The target is a DUF1851 domain-containing protein from Gammaproteobacteria.

Target sequence: MKNIIVLLLALNSGLSQGAENIYRLIEPQSSAAIGCWINDYQHYEKIVGYSNLGHIFLFNPSNNDYAVFYPFRGAAKSYGAFSSIKEFEESVLLDPGFLEYVLKPEQVQNIRNQLGALEGDDIYIPQPYPFLGGDQSVNSFTKGELWIMLDIVSQLREDCV

Starting minibinder sequence: GKEEKLRALRGFLSFLQNDGTEGSMALFEREGLADLYSRADAKALADMYIVKVKKVIAETEAA

Modelled complex:
Amino acid sequence: MKNIIVLLLALNSGLSQGAENIYRLIEPQSSAAIGCWINDYQHYEKIVGYSNLGHIFLFNPSNNDYAVFYPFRGAAKSYGAFSSIKEFEESVLLDPGFLEYVLKPEQVQNIRNQLGALEGDDIYIPQPYPFLGGDQSVNSFTKGELWIMLDIVSQLREDCV
Amino acid sequence: GKEEKLRALRGFLSFLQNDGTEGSMALFEREGLADLYSRADAKALADMYIVKVKKVIAETEAA
Repeated sequence: MKNIIVLLLALNSGLSQGAENIYRLIEPQSSAAIGCWINDYQHYEKIVGYSNLGHIFLFNPSNNDYAVFYPFRGAAKSYGAFSSIKEFEESVLLDPGFLEYVLKPEQVQNIRNQLGALEGDDIYIPQPYPFLGGDQSVNSFTKGELWIMLDIVSQLREDCV
Repeated sequence: GKEEKLRALRGFLSFLQNDGTEGSMALFEREGLADLYSRADAKALADMYIVKVKKVIAETEAA
């Protein structure tokens, strides 16, 4: 009985991973990693996660506000205060509108089909960057480390002061 | 690390040198700015990024 249940759970896990692996939550890290953008978003002291497309989840410990920063736009949007990261996840990251317009699980799955799964701190990165003329088509992506992408983009963007 | 950063930067430099003006024109069109900015403006934007990318490459190599 127990071994049959474990086997079925393992099979279900394998079947559901593709579309549901579109972001990760991490041990909070300093938001200084977003580079000079921090000057505009000083109160969001922590990075608490990121999407497979490089959206950065920011957290303000002083008022429990969460924001989403997109390096290719150089901008963040506040989504309000939540009592925990779990409530932020459930209310924002898993919201159907946020999934459709920000996290884009179908596009991510198509990119994953071409490039394979992400390992370590890798994300899918458009080439060229959108601010260099990239159209973000599925065929325009490569894999690379989030932190290296942030380091590069923060040095290249004119509006990062 | 350093090698991955340099590889990415060199790829973008190659894009800018070969296609940067056309990429900037495509950006203007997508943002609804094509009636405000010329091909000369697209070239100027691409040239600015070439200068910045070369500077970042040199700094990364020296680090």

Every structure and outcome here is a computational prediction, and none has been tested by experiment.

## Step 1: Tyr49→Ala

We begin in the binder's second helix with Tyr49→Ala, which is predicted to impair binding severely. The tyrosine ring rests against the target's Phe131 and Leu132, and with alanine the binder can no longer be placed reliably. A methyl group is presumably too small to cover this hydrophobic patch. The starting design remains the parent, the sequence on which the next step builds.

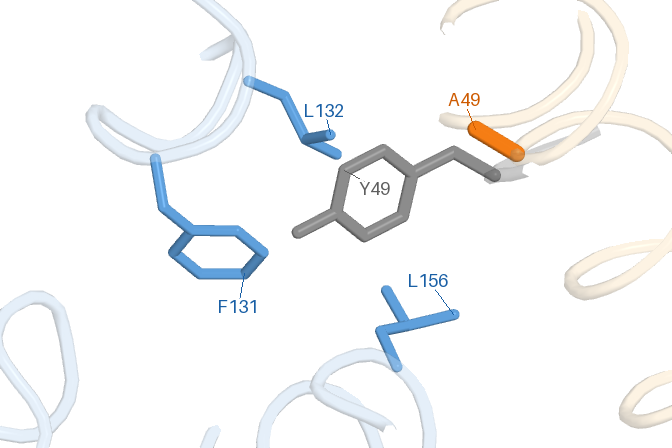
Tyr49→Ala beside the target's Phe131, Leu132 and Leu156, with the old side chain in gray, the new one in orange and target residues in blue. Each close-up shows one of several predicted models, with close polar atoms joined by dashes; only those that persist from model to model count as bonds in the text.

## Step 2: Phe15→Met

In the first helix, Phe15→Met is predicted to destabilize the complex. Phenylalanine lies against the target's Pro128, and methionine keeps that contact while also reaching Gln127. Touching more of the target is not enough, perhaps because a flat ring suits proline better than a flexible chain does. Phenylalanine stays.

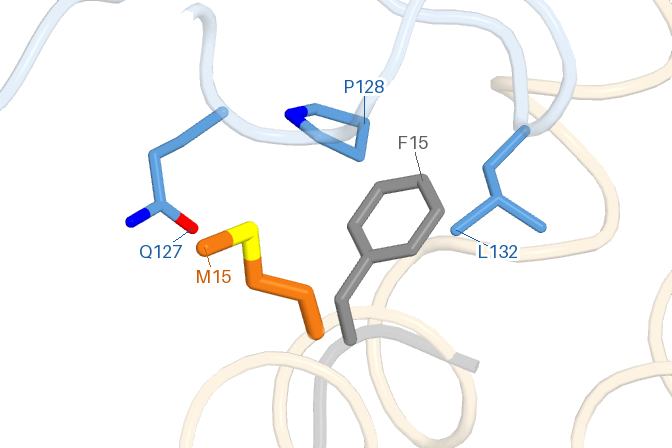
Phe15→Met with the target's Gln127, Pro128 and Leu132.

## Step 3: Phe15→Leu/Arg30→Lys

The pair Phe15→Leu/Arg30→Lys is predicted to impair binding. Leucine trades the target's Pro128 for Gln127. Arg30 hydrogen-bonds to the backbone of the target's Gly133 and Gly134 and leans on Asp135, whereas lysine only grazes Gly134 and Gln136. The binder's Leu27 does pick up the target's Gly133. Either substitution could be responsible, and neither is kept.

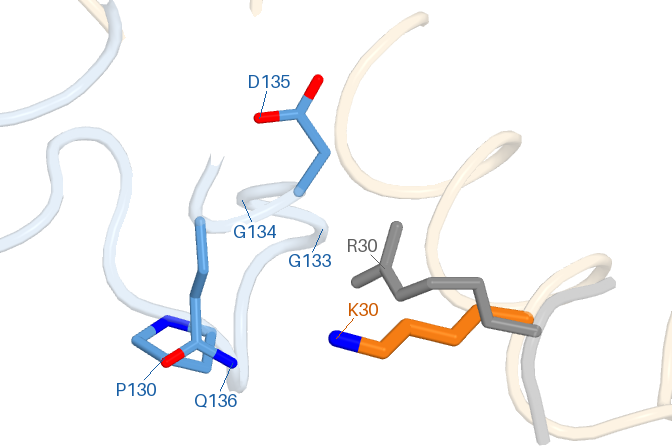
Arg30→Lys with the target's Pro130, Gly133, Gly134, Asp135 and Gln136.

## Step 4: Gly1→Phe

At the binder's N-terminus, Gly1→Phe is predicted to destabilize the complex. Glycine hardly meets the target's Ile148, while phenylalanine settles against both Ile148 and Asp151. However, the binder's Glu4 loses its hydrogen bond to the target's Glu145 backbone, and Lys5 comes away from Ile148. The new contacts seem to come at the neighbors' expense, and the parent stands.

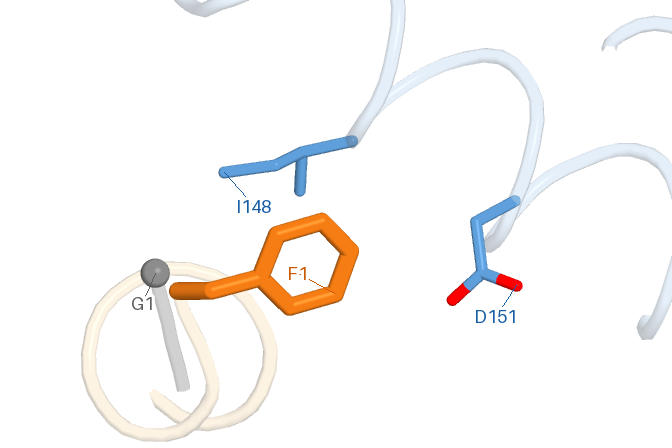
Gly1→Phe beside the target's Ile148 and Asp151.

## Step 5: Gly11→Ser

Gly11→Ser, within the first helix, is predicted to improve binding. Neither residue makes a lasting contact with the target, though the binder's Tyr49 now also reaches the target's Leu156. Serine is less flexible than glycine and may steady the helix, so the benefit could be indirect. This design becomes the parent.

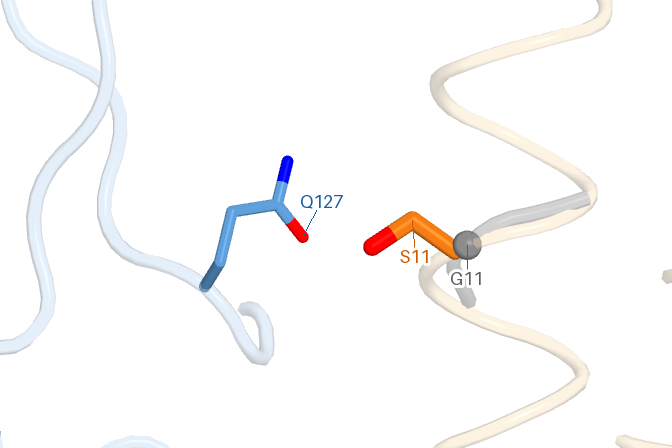
Gly11→Ser with the target's Gln127.

## Step 6: Gly1→Ser

Back at the N-terminus, Gly1→Ser is predicted to impair binding. Like glycine, serine only brushes the target's Ile148. The binder's Glu4 again loses its bond to the Glu145 backbone, and Tyr49 loses the target's Leu156. Since a large and a small side chain both disturb Glu4, glycine's conformational freedom may matter here, and it is retained.

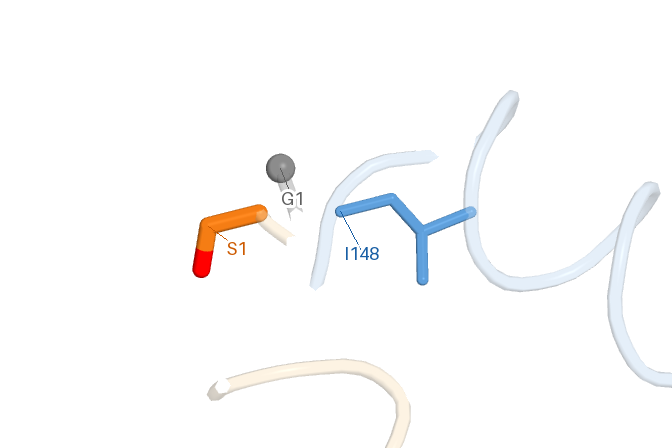
Gly1→Ser beside the target's Ile148.

## Step 7: Arg30→Lys/Lys52→Thr

Together, Arg30→Lys/Lys52→Thr are predicted to destabilize the complex. Lys30 gives up arginine's hold on the target's Gly134 backbone and Asp135. In the second helix, Thr52 still touches the target's Leu156 but lacks lysine's hydrogen bond to its backbone. Other contacts shift in both directions, including a new bond from the binder's Lys5 to the target's Gln155. With backbone bonds lost at both sites, we cannot apportion the cost. The parent is unchanged.

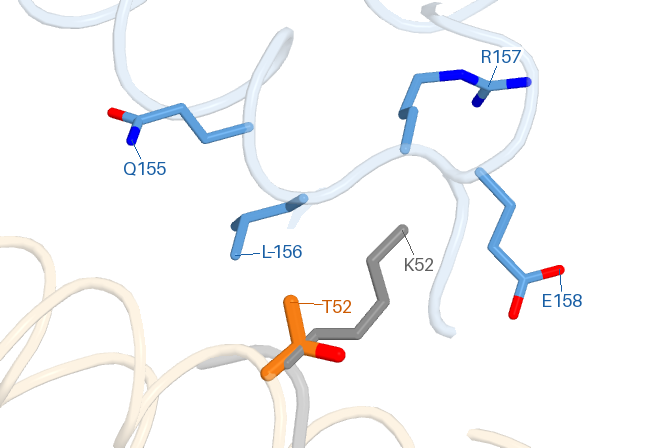
Lys52→Thr with the target's Gln155, Leu156, Arg157 and Glu158.

## Step 8: Phe15→Gln/Leu45→Ile

Phe15→Gln/Leu45→Ile is predicted to impair binding. Glutamine meets the target's Gln127 instead of Pro128, and Ile45, in the second helix, drops leucine's contact with the target's Leu132. The binder's Phe12, Leu16 and Met48 also lose contacts. The result fits a preference for a ring at position 15, though it does not separate the substitutions. Both are discarded.

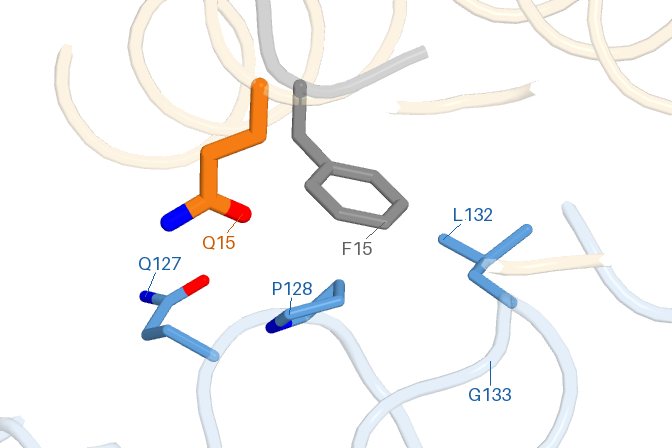
Phe15→Gln with the target's Gln127, Pro128, Leu132 and Gly133.

## Step 9: Glu4→Asp

Shortening a first-helix side chain with Glu4→Asp is predicted to destabilize the complex. Both acids touch the target's Ile148 and sit near the like charge of Glu145, but only glutamate hydrogen-bonds to the Glu145 backbone. Aspartate apparently keeps the repulsion without the compensating bond. The binder's Phe12 also slips off the target's Pro128. We keep Glu4.

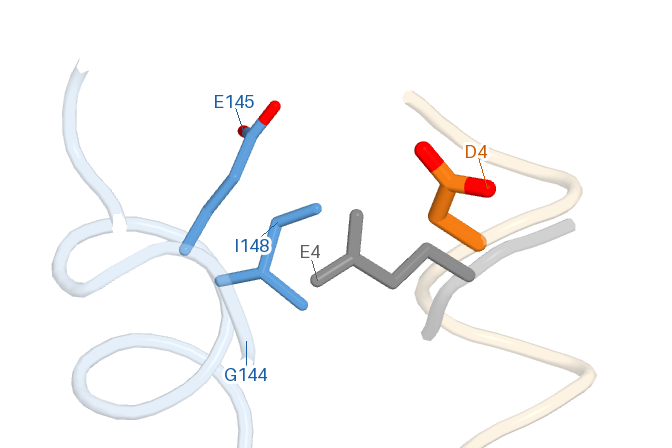
Glu4→Asp with the target's Gly144, Glu145 and Ile148.

## Step 10: Glu31→Lys

The charge reversal Glu31→Lys, in the first helix, is predicted to impair binding greatly. Glutamate forms a salt bridge with the target's Arg73, while lysine finds no stable partner and would be expected to repel that arginine. The binder's Leu45 and Tyr49 also lose the target's Leu132 and Leu156, respectively. The substitution is dropped.

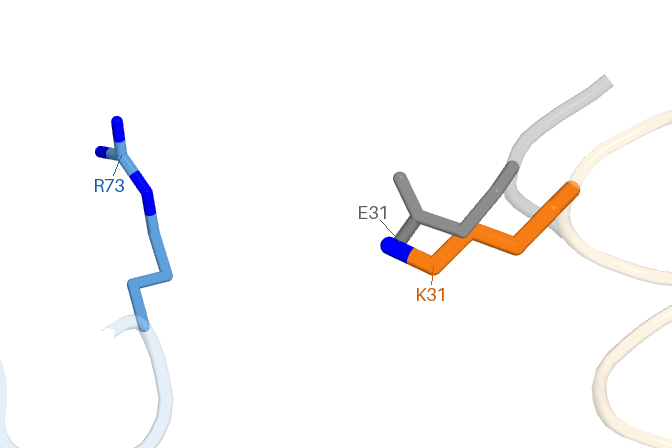
Glu31→Lys with the target's Arg73.

## Step 11: Glu31→Asp

Glu31→Asp preserves the charge and is predicted to destabilize the complex. The salt bridge to the target's Arg73 disappears, probably because aspartate is one methylene too short. The binder's Phe15 gains the target's Leu132 and Arg30 bonds to the Pro130 backbone, but these do not make up the difference. Glutamate remains.

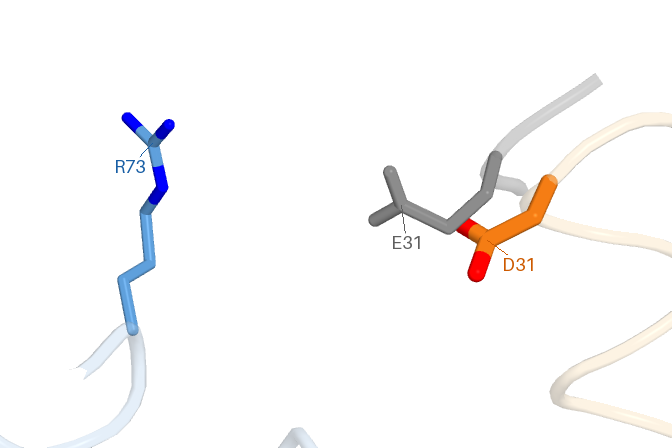
Glu31→Asp with the target's Arg73.

## Step 12: Glu4→His/Arg30→Tyr

A large loss of stability is predicted for the complex with Glu4→His/Arg30→Tyr. Histidine removes the like-charge pairing with the target's Glu145, but it also loses the backbone bond and only skims Glu145 and Ile148. Tyrosine keeps none of arginine's contacts with the target's Gly134 and Asp135. Both losses may contribute, despite a new contact between the binder's Phe15 and the target's Leu132. Neither substitution goes forward.

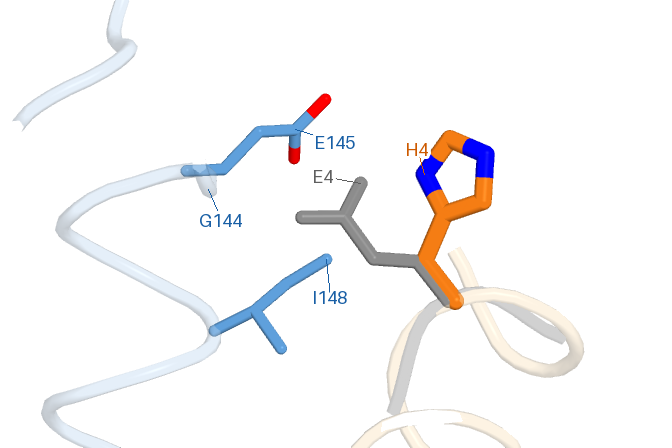
Glu4→His with the target's Gly144, Glu145 and Ile148.

## Step 13: Leu45→Ser

In the second helix, Leu45→Ser is predicted to improve binding greatly. Leucine touches the target's Leu132, while serine has no persistent contact at all. Meanwhile the first helix changes its grip. Its Lys5 and Ser11 hydrogen-bond to the target's Gln155 and Gln127, respectively, and Phe15 reaches Gly133. In exchange, Lys5, Leu9 and Phe12 lose packing against the target's Asp151, Ile152 and Leu156, in that order.

Simply giving up Leu132 is an unlikely explanation, since Ile45 did that too. A smaller side chain may let the binder settle differently, but the contacts do not fully explain the gain. This is the new parent.

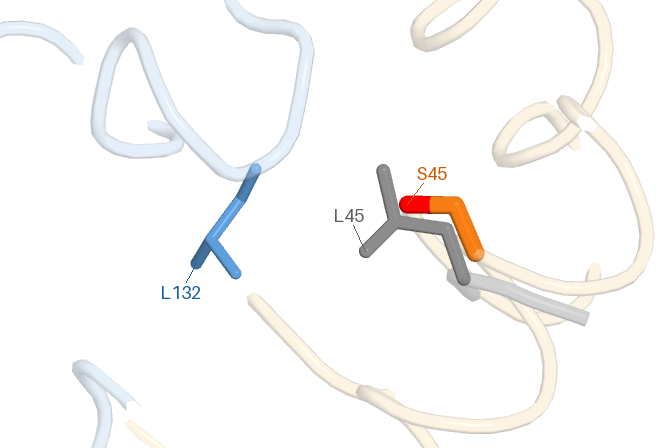
Leu45→Ser with the target's Leu132.

## Step 14: Glu31→Ile

With Glu31→Ile, the complex is predicted to be strongly destabilized. An uncharged, hydrophobic side chain cannot form the salt bridge to the target's Arg73, and isoleucine makes no replacement contact. Farther away, the binder's Glu4 loses packing against the target's Glu145, and Lys5 loses its bond to Gln155. We stay with the parent.

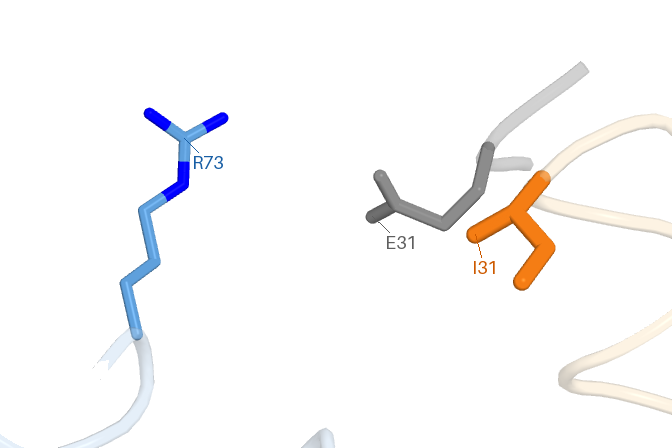
Glu31→Ile with the target's Arg73.

## Step 15: Phe12→Trp

Enlarging a first-helix ring with Phe12→Trp is predicted to impair binding severely. Both rings touch the target's Gln127, Pro128, Tyr129 and Leu132, so the local contacts do not explain the result. The binder's Arg30 gains contacts, but Lys5 and Ser11 lose their bonds to the target's Gln155 and Gln127, and Glu4 loses packing against Glu145. The bulkier indole may nudge the helix out of position. It is not kept.

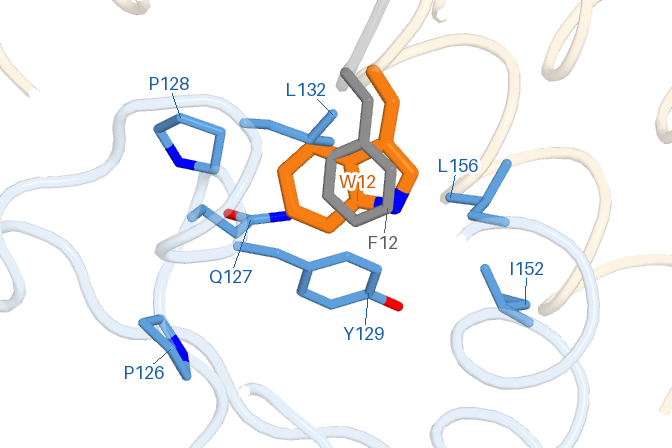
Phe12→Trp among the target's Pro126, Gln127, Pro128, Tyr129, Leu132, Ile152 and Leu156.

## Step 16: Leu16→Glu/Lys52→Met

Leu16→Glu/Lys52→Met is predicted to destabilize the complex. Glu16 sits closer against the target's Leu132 than leucine does, but brings a charge to a hydrophobic surface. Met52 touches the target's Leu156 and Arg157, yet cannot supply lysine's bond to the Leu156 backbone or the salt bridge it makes with Glu158 in this parent. Contacts along the first helix are also reshuffled. Either substitution could be costly, and both are set aside.

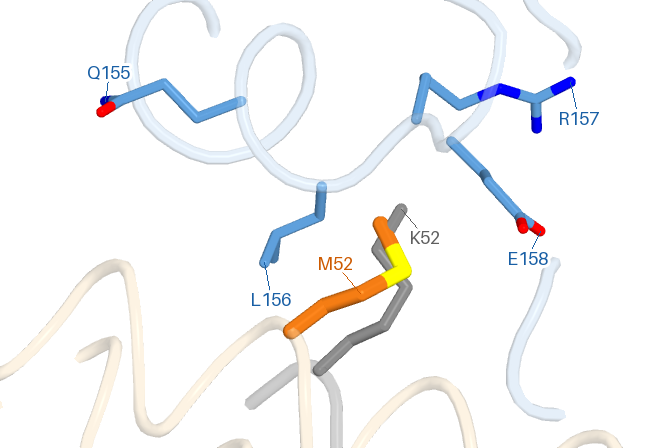
Lys52→Met with the target's Gln155, Leu156, Arg157 and Glu158.

## Step 17: Arg30→Phe/Glu31→Ser

At adjacent positions, Arg30→Phe/Glu31→Ser is predicted to impair binding sharply. The hydrogen bond to the target's Gly134 backbone and the salt bridge to Arg73 both vanish, and neither new residue engages the target. The binder's Ser11 also loses the target's Gln127. This end of the helix seems to depend on long, charged side chains, though their shares are not separated here. The parent carries on.

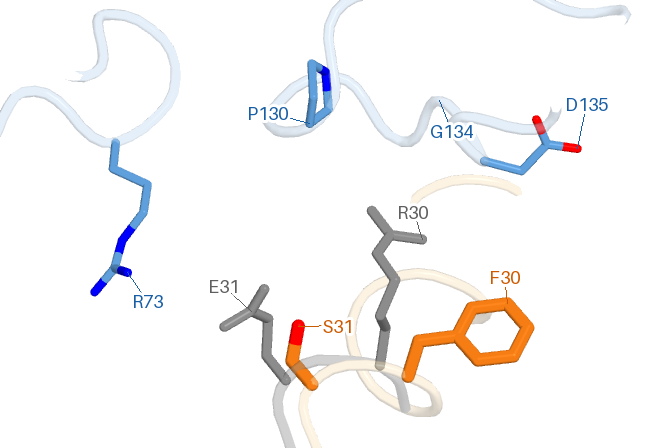
Arg30→Phe/Glu31→Ser with the target's Arg73, Pro130, Gly134 and Asp135.

## Step 18: Arg30→Lys

On its own, Arg30→Lys is predicted to destabilize the complex substantially. Lysine loses the bond to the target's Gly134 backbone and makes only glancing contact with Gly134 and Gln136. The binder's Lys5 and Ser11 lose their hydrogen bonds, and Phe15 leaves the target's Gly133. Because the charge is unchanged, the reach and hydrogen-bonding geometry of arginine's guanidinium group are probably what count. Arginine is retained.

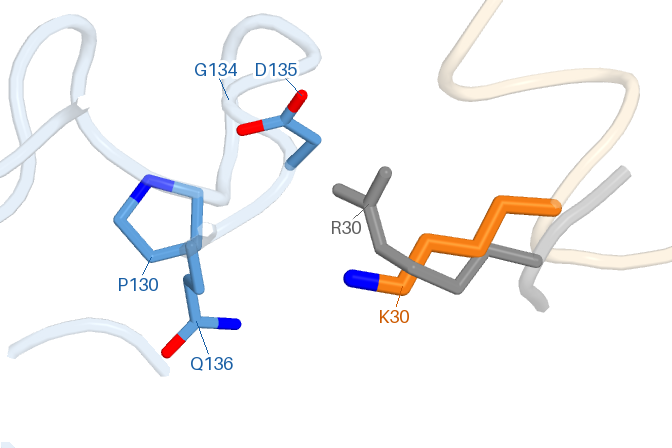
Arg30→Lys with the target's Pro130, Gly134, Asp135 and Gln136.

## Step 19: Arg7→Glu/Phe12→Asn

In the first helix, Arg7→Glu/Phe12→Asn is predicted to improve binding. Position 7 has no lasting target contact with either residue. Asn12 gives up phenylalanine's contact with the target's Pro128 but still touches Tyr129 and Leu132, and it adds hydrogen bonds to Gln127 and the Tyr129 backbone. The binder's Leu9 and Leu16 now rest against the target's Ile152 and Leu132, and Arg30 regains the Gly133 backbone, while Lys5 and Ser11 lose their bonds to the target's glutamines.

A compact amide plausibly suits this loop's exposed polar groups, but Glu7 could also help through the binder's charge or helix stability, so neither can be credited alone. Both are carried forward.

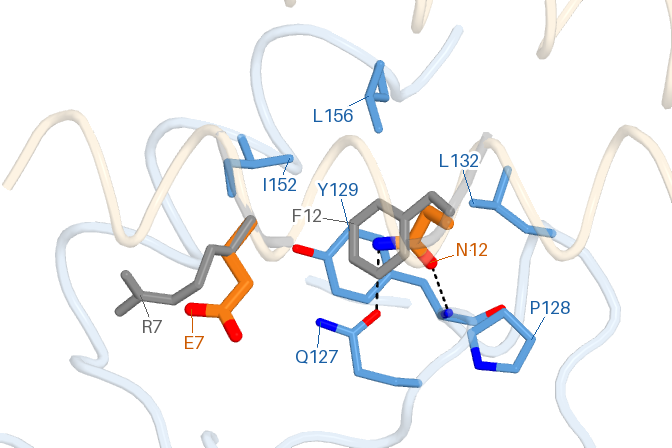
Arg7→Glu/Phe12→Asn with the target's Gln127, Pro128, Tyr129, Leu132, Ile152 and Leu156.

## What the predictions favor

The best design overall carries Arg7→Glu/Gly11→Ser/Phe12→Asn/Leu45→Ser. It is predicted to bind far better than the starting design, and its interface is modelled with confidence.

Final sequence: GKEEKLEALRSNLSFLQNDGTEGSMALFEREGLADLYSRADAKASADMYIVKVKKVIAETEAA

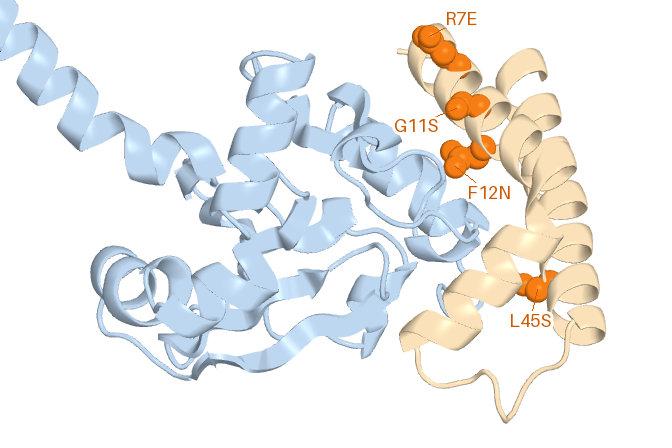
The whole final complex, with the target in pale blue, the binder in pale orange and side chains that differ from the start as orange spheres.

The predictions favor hydrophobic contacts surrounded by precisely placed polar ones. The target's Phe131 and Leu132 call for a large side chain like the binder's Tyr49, supported by Leu16 and Leu27, and Pro128 prefers the ring of Phe15. Along the target helix from Ile148 to Leu156, the binder's Leu9, Val53 and Val56 add nonpolar contacts and Lys5 pairs with Asp151, although these positions were never varied.

Among the polar positions, the predictions favor Glu31 for the target's Arg73, Arg30 for the Gly133 and Gly134 backbone, and Glu4 for the Glu145 backbone. Lys52, which bonds to the target's Leu156 backbone, and Asn12, which bonds to Gln127 and the Tyr129 backbone, also look well suited, though that evidence comes only from paired substitutions. Small residues are favored at the margins: glycine at binder position 1, and serine at 11 and 45.

The predictions argue against cutting Tyr49 down to alanine, enlarging position 12 to tryptophan, and removing or reversing the charge at 31. Even conservative swaps, aspartate for Glu4 or Glu31 and lysine for Arg30, are predicted to impair binding, which suggests that this target needs the right length and shape as well as the right charge.